Target, a bacterial response regulatory domain-containing protein: MGIESVKPKLIIVDDEALICEIYSEYFSQNGFDVFTANSVIEAIKIIKAKNPDIILSDVVMPVQDGFNLFEKVQLYNPSTPFVFMTGYEQDKRILKRLAKIGKKCITKPIRLDKLLELIKSEIKE

Starting nanobody, numbered sequentially rather than by an antibody scheme: QVQLVESGGGLVQAGGSLRLSCAASGRNFSEYSVGWFRQAPGKERDIVAAISRDGKQIYYADSVKGRFTISRDNAKNTVYLQMNSLKPEDTAVYYCNAFRRRGDSGRPESSWGQGTQVTVSS

A model of the two together, with the target as the first chain:
Amino acid sequence: MGIESVKPKLIIVDDEALICEIYSEYFSQNGFDVFTANSVIEAIKIIKAKNPDIILSDVVMPVQDGFNLFEKVQLYNPSTPFVFMTGYEQDKRILKRLAKIGKKCITKPIRLDKLLELIKSEIKE
Amino acid sequence: QVQLVESGGGLVQAGGSLRLSCAASGRNFSEYSVGWFRQAPGKERDIVAAISRDGKQIYYADSVKGRFTISRDNAKNTVYLQMNSLKPEDTAVYYCNAFRRRGDSGRPESSWGQGTQVTVSS
């Protein structure tokens, strides 16, 4: 049982608002200070204002995608842990780009308890 | 602020069905998404299903897909969870949760019910 006084900050970026609400509630119950964004533009504003400890982003989003977000975060703060989510594990273009980036990607659907374990491990490294 | 009361729990044999209700009081229930969560003894509270404000987006945990159905009736300020083909591992206290984003901070706002016990016997 930890007695830490400061919760780690997580931002969840997904254009599916219900996903953001579900994940936000789950991680908030599990010791995180959670922020959400439904677009890359919104996410960047929050990231700059809140300086989160980890970013969880969907890959496929309209207008600007998770790769665009990743590139902008790399320019701003390359040390911030970044985890992708995708439901498009069969799309070879997405897979190739994820491999070049070398970041972890979670294939949806995923059990929330497994996602929690992964997110905790990314912060501790 | 919205207040929630769950009902419809009870004891049922494996393979049976139950229908849970989450009745809301207070204004603006239609502005909230609603989730059903469950907590078995000694385990963390897990999401079961969720439904968006307008009822058009729905989420199910893999363990309940095809067996459980979530729906909402905003005129009655109520969300339902129809649970079919129940298994002993579905035994838990079931909670409903209404949540929405706070508009000026990006933080969620949520309210929880007191829970209703579901016990599935073998």

All structures and outcomes here are computer predictions, with nothing measured in a lab.

Problem: Is the nanobody's predicted binding stronger or weaker with S52Y?

Solution: Neither; about equal. Ser52 in CDR2 only grazes target Leu18, whereas tyrosine packs against target Ala17, Leu18 and Glu21. The added contact brings no clear benefit, and the parent sequence (the best design so far) stands.

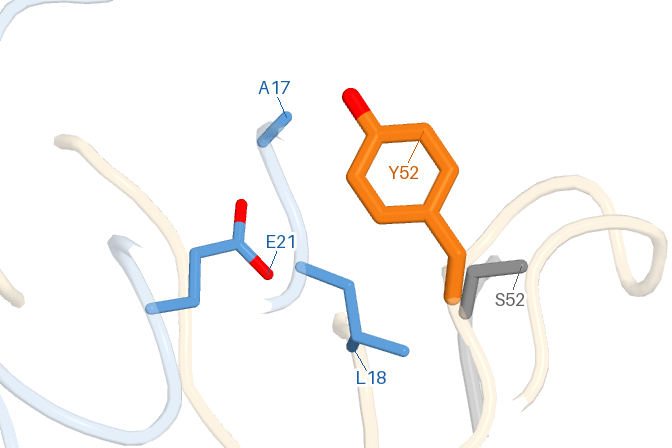
S52Y beside Ala17, Leu18 and Glu21, with the old side chain gray, the new one orange and target residues blue. In every panel, a dashed line is a polar contact in that particular model; the text follows the consensus of the predictions, so the two can differ.

Problem: Would S52W leave predicted binding unaffected?

Solution: No, it drops, and serine stays. With no reliable pose, there are no new contacts to inspect. Tryptophan's double ring may be too bulky for a spot that accommodates tyrosine.

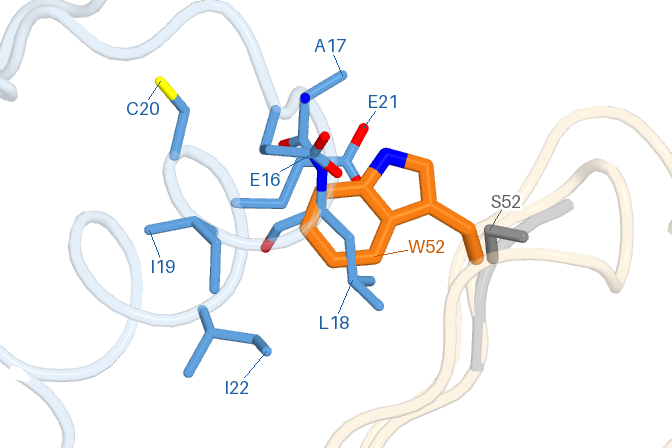
S52W overlaid on the earlier pose, near target residues Glu16 to Ile22.

Problem: Does P108V gain or lose predicted affinity?

Solution: It gains a great deal and joins the parent sequence. Pro108 in CDR3 merely brushes target Ser24, Ser28 and Val34, while valine packs against target Glu21 and Ser24. Elsewhere, binder Gly106 gains a backbone hydrogen bond to target Thr36, Phe99 packs on target Leu18, and Arg53 forms a salt bridge with target Glu21. Binder Arg107 also escapes the like charge of target Lys50. Removing proline's backbone constraint probably lets the whole loop settle.

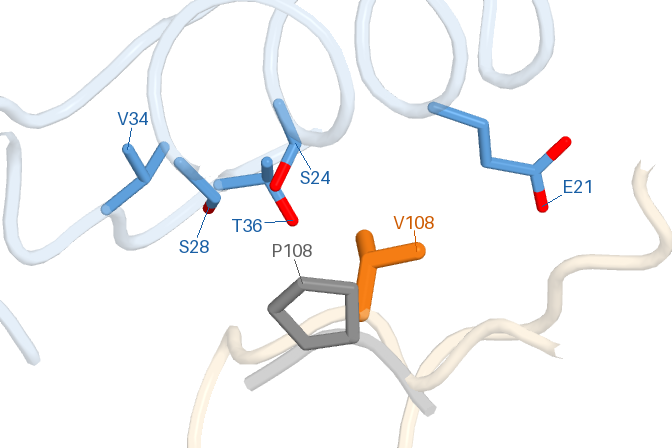
P108V with target Glu21, Ser24, Ser28, Val34 and Thr36.

Problem: Up, down or flat: how does I51F affect predicted binding?

Solution: Flat, so the swap is set aside. Either side chain at this CDR2 position only skims target Leu18. Binder Arg101 gains contacts with target Glu21 and Thr36, while Arg53 loses its salt bridge.

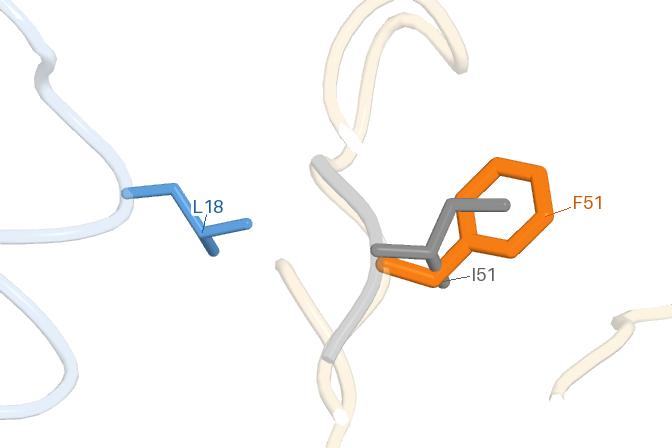
I51F near target Leu18.

Problem: Is N97F+G106S+S110D modelled as tighter or looser than the parent sequence?

Solution: Far looser, with no dependable pose, and it is discarded. In the parent sequence's CDR3, Asn97 grazes target Glu25, Ser110 hydrogen-bonds to it, and Gly106 bonds to target Thr36. Aspartate could repel Glu25, but this round cannot separate the three swaps.

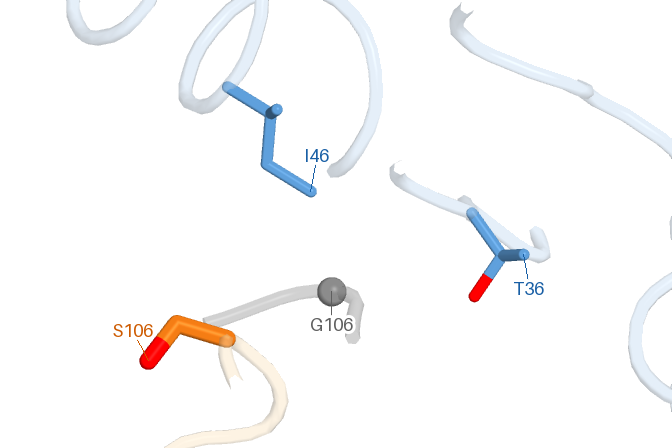
G106S overlaid on the earlier pose, with target Thr36 and Ile46.

Problem: A colleague expects I51V+F99L+S110L to bind more poorly than the parent sequence. Does the prediction agree?

Solution: Yes, by a wide margin; no credible pose emerges and none of the swaps is kept. Binder Ile51 has little contact to lose, but Phe99 in CDR3 packs on target Leu18 and Glu21, and a leucine side chain cannot replace Ser110's hydrogen bond to target Glu25. Either loss could matter.

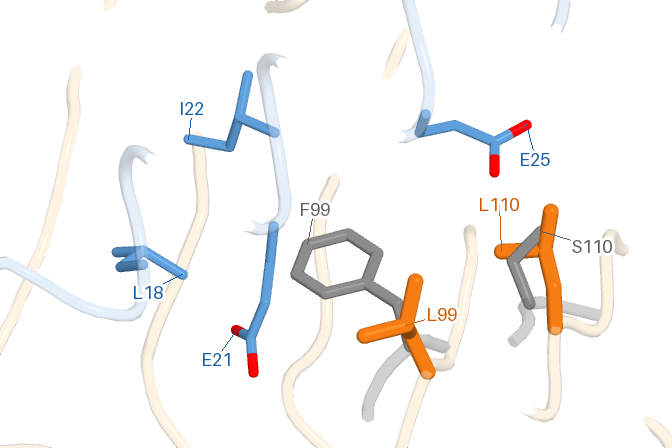
F99L+S110L overlaid on the earlier pose, with target Leu18, Glu21, Ile22 and Glu25.

Problem: Choose the word for predicted binding with G106T: stronger or weaker?

Solution: Weaker, so glycine stays. Threonine keeps the backbone-to-backbone hydrogen bond with target Thr36 and adds packing on target Ile46, but loses glycine's second bond to Thr36. A side chain here may hinder the loop's close approach to the target strand.

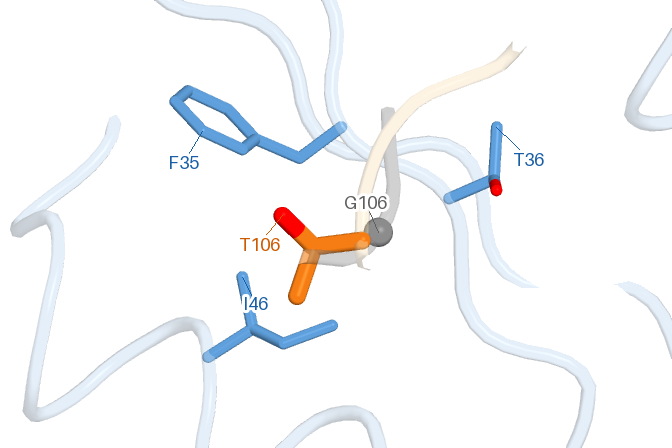
G106T with target Phe35, Thr36 and Ile46.

Problem: Is predicted binding indifferent to S52K?

Solution: No, it falls, and the swap is rejected. Lysine only grazes target Ala17 and Leu18, perhaps leaving its charge unpaired beside a nonpolar patch. Binder Arg53 loses its salt bridge to target Glu21, but that also happens harmlessly with I51F, so the cause is uncertain.

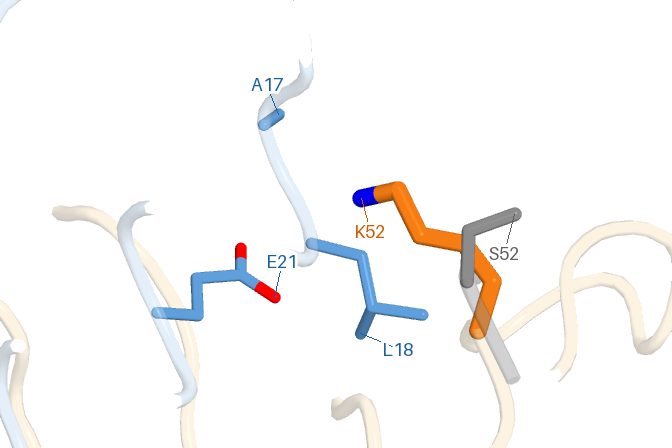
S52K with target Ala17, Leu18 and Glu21.

Problem: Does predicted affinity rise or fall with R107W?

Solution: It falls steeply, and arginine stays. Arg107 in CDR3 both packs on target Phe35 and forms a salt bridge with target Asp33. Tryptophan preserves only the packing, which suggests that the charge pair matters.

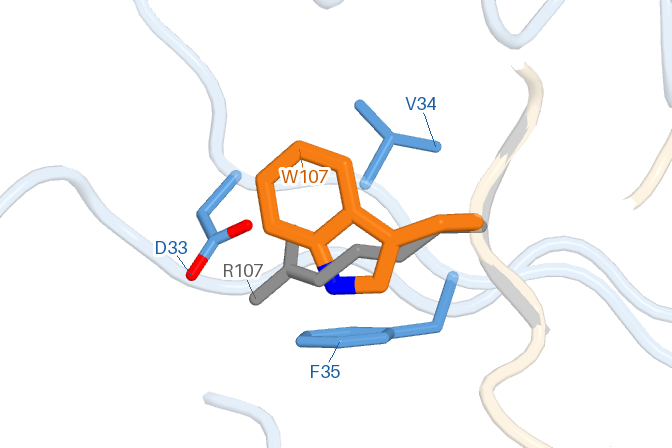
R107W with target Asp33, Val34 and Phe35.

Problem: Does I58T+S105T+R107K send predicted binding up, down or nowhere?

Solution: Up, and all three swaps are carried forward. Lys107 keeps the Asp33 salt bridge and Phe35 packing, and now packs on target Val34 and hydrogen-bonds to its backbone. Binder positions 58 (CDR2) and 105 (CDR3) remain in glancing contact. The gain comes despite Arg53 losing its salt bridge and binder Gln57 and Phe99 losing their packing on target Leu18. Lysine is a plausible contributor, but is not tested alone.

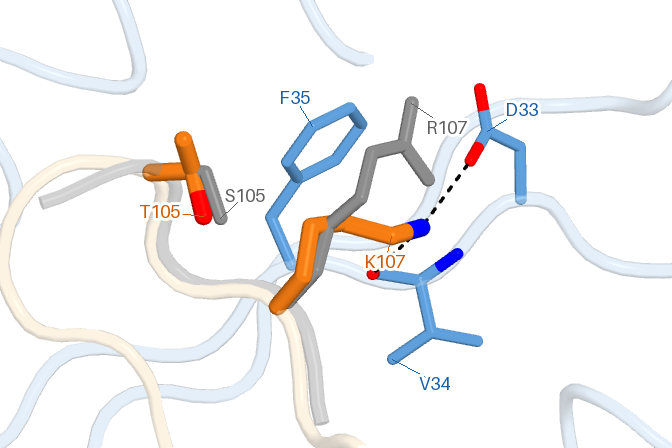
S105T+R107K with target Asp33, Val34 and Phe35.

Problem: Against the parent sequence, is R100L a tighter or looser predicted binder?

Solution: Tighter, and it becomes the new parent sequence. Neither arginine nor leucine at this CDR3 position touches the target consistently, so the contacts do not explain the gain.

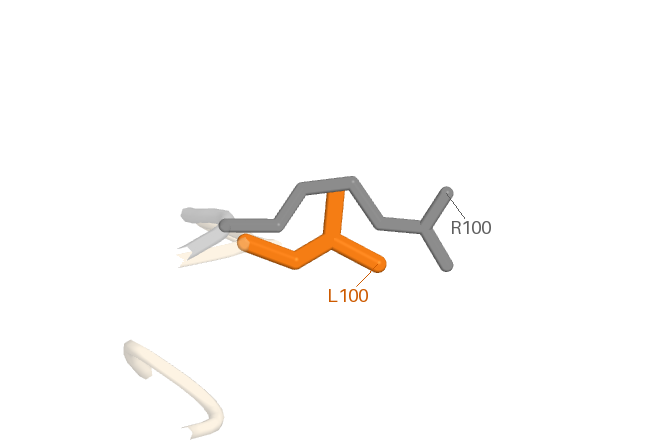
R100L, with no target residue close enough to draw.

Problem: A classmate thinks S33R lowers predicted binding. Is that so?

Solution: Yes, greatly, leaving no trustworthy pose, so serine stays. Ser33 in CDR1 hydrogen-bonds to target Glu21. Arginine's charge complements glutamate, but its long side chain may not fit where a small hydroxyl does.

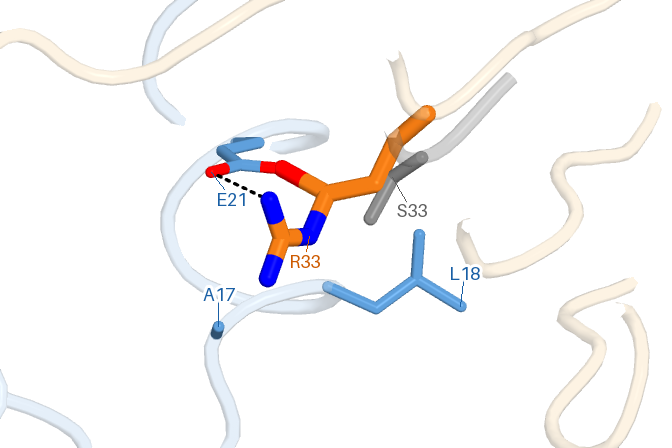
S33R overlaid on the earlier pose, with target Ala17, Leu18 and Glu21.

Problem: Stronger or weaker: which describes predicted binding with G103M?

Solution: Neither; it is about level, and the parent sequence stands. Glycine and methionine alike only brush target Glu42, so this CDR3 position seems peripheral.

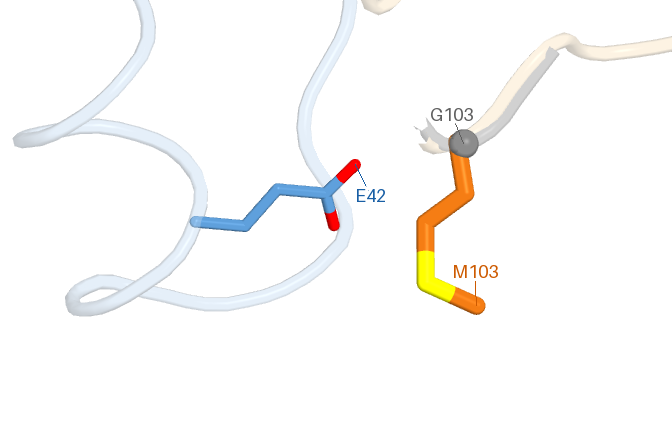
G103M near target Glu42.

Problem: Is it true that G106R leaves predicted binding unchanged?

Solution: No, it drops sharply and is not kept. Arginine packs on target Thr36, Glu42 and Ile46 and forms a salt bridge with Glu42, but both of glycine's hydrogen bonds to Thr36 vanish. Binder Arg101 loses its own Glu42 bridge and its bond to the Thr36 backbone, and framework Phe37 comes off target Glu25. The newcomer seems to displace a well-placed arginine, at a cost that scattered new contacts elsewhere do not cover.

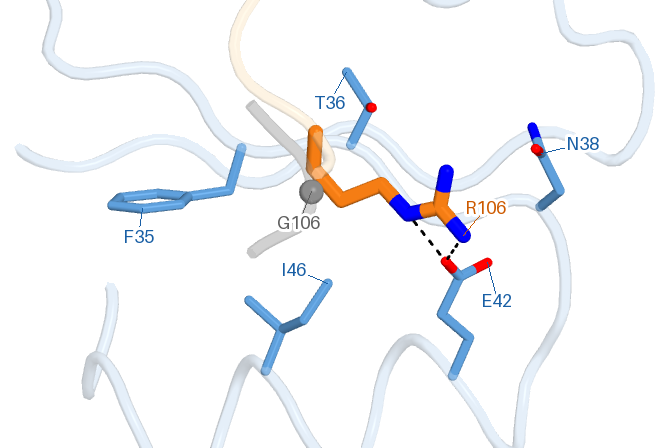
G106R with target Phe35, Thr36, Asn38, Glu42 and Ile46.

Problem: Is R101Y expected to gain or lose affinity?

Solution: It loses a great deal, so arginine remains. Arg101 in CDR3 packs on target Thr36, hydrogen-bonds to its backbone and side chain, and pairs with target Glu42. Tyrosine keeps the packing and the backbone bond, but drops the other Thr36 bond and offers Glu42 only a neutral hydrogen bond. Those losses probably explain the fall, which the return of binder Arg53's salt bridge does not prevent.

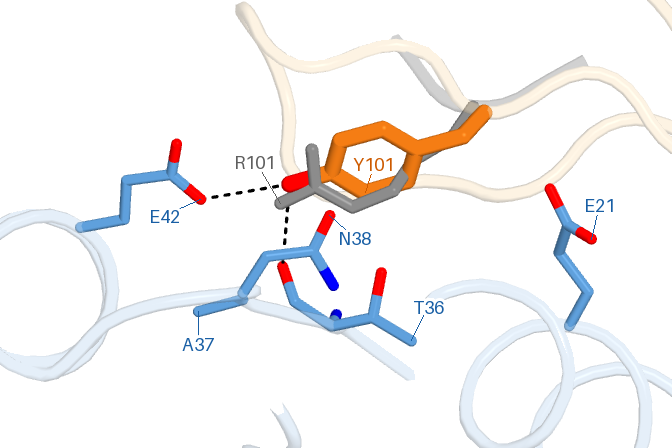
R101Y with target Glu21, Thr36, Ala37, Asn38 and Glu42.

Problem: Is predicted binding up, down or flat with Y59F?

Solution: Flat, and tyrosine is retained. Both rings pack on target Ile22 from CDR2, so the hydroxyl appears dispensable.

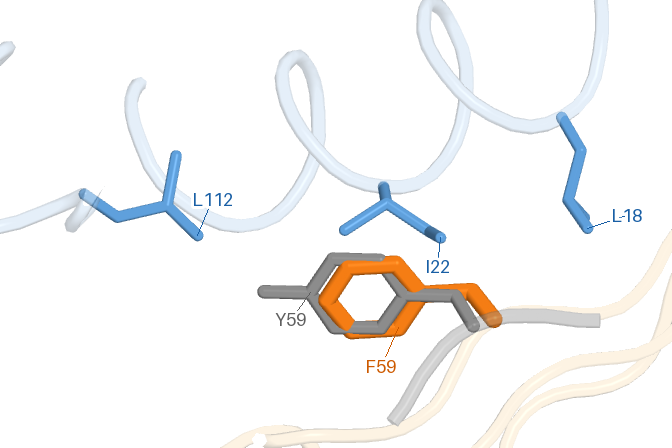
Y59F with target Leu18, Ile22 and Leu112.

The best design, I58T+R100L+S105T+R107K+P108V, has a confidently modelled interface and is predicted to bind far better than the start: QVQLVESGGGLVQAGGSLRLSCAASGRNFSEYSVGWFRQAPGKERDIVAAISRDGKQTYYADSVKGRFTISRDNAKNTVYLQMNSLKPEDTAVYYCNAFLRRGDTGKVESSWGQGTQVTVSS

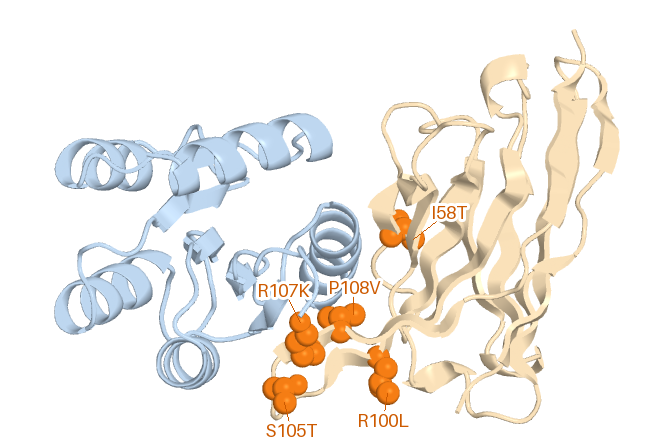
The final complex, with the target pale blue, the binder pale orange and the changed side chains as orange spheres.

Along the target's strand, the predictions favor a CDR3 with a positive charge at either end of the contact: Lys107 for target Asp33 and Arg101 for target Glu42. Between them, a glycine at binder position 106 hydrogen-bonds to target Thr36 through its backbone.

On the target's helix, they favor small hydroxyls, with binder Ser33 bonding to Glu21 and Ser110 to Glu25, though Ser110 is only ever changed alongside other swaps. Nonpolar side chains supply the packing: binder Val108 on target Glu21 and Ser24, Phe99 on Glu21 and Glu25, framework Phe37 and Trp112 on Glu25, and Ala50 and an aromatic ring at 59 on the Leu18 and Ile22 patch. Leucine is also preferred to arginine at binder position 100, for no visible reason.

The predictions disfavor proline at binder position 108, a side chain at 106, aromatics in place of the charges at 101 and 107, arginine at 33, and tryptophan or lysine at 52. Extra contact alone is not enough, especially when it costs an existing hydrogen bond or salt bridge along the strand.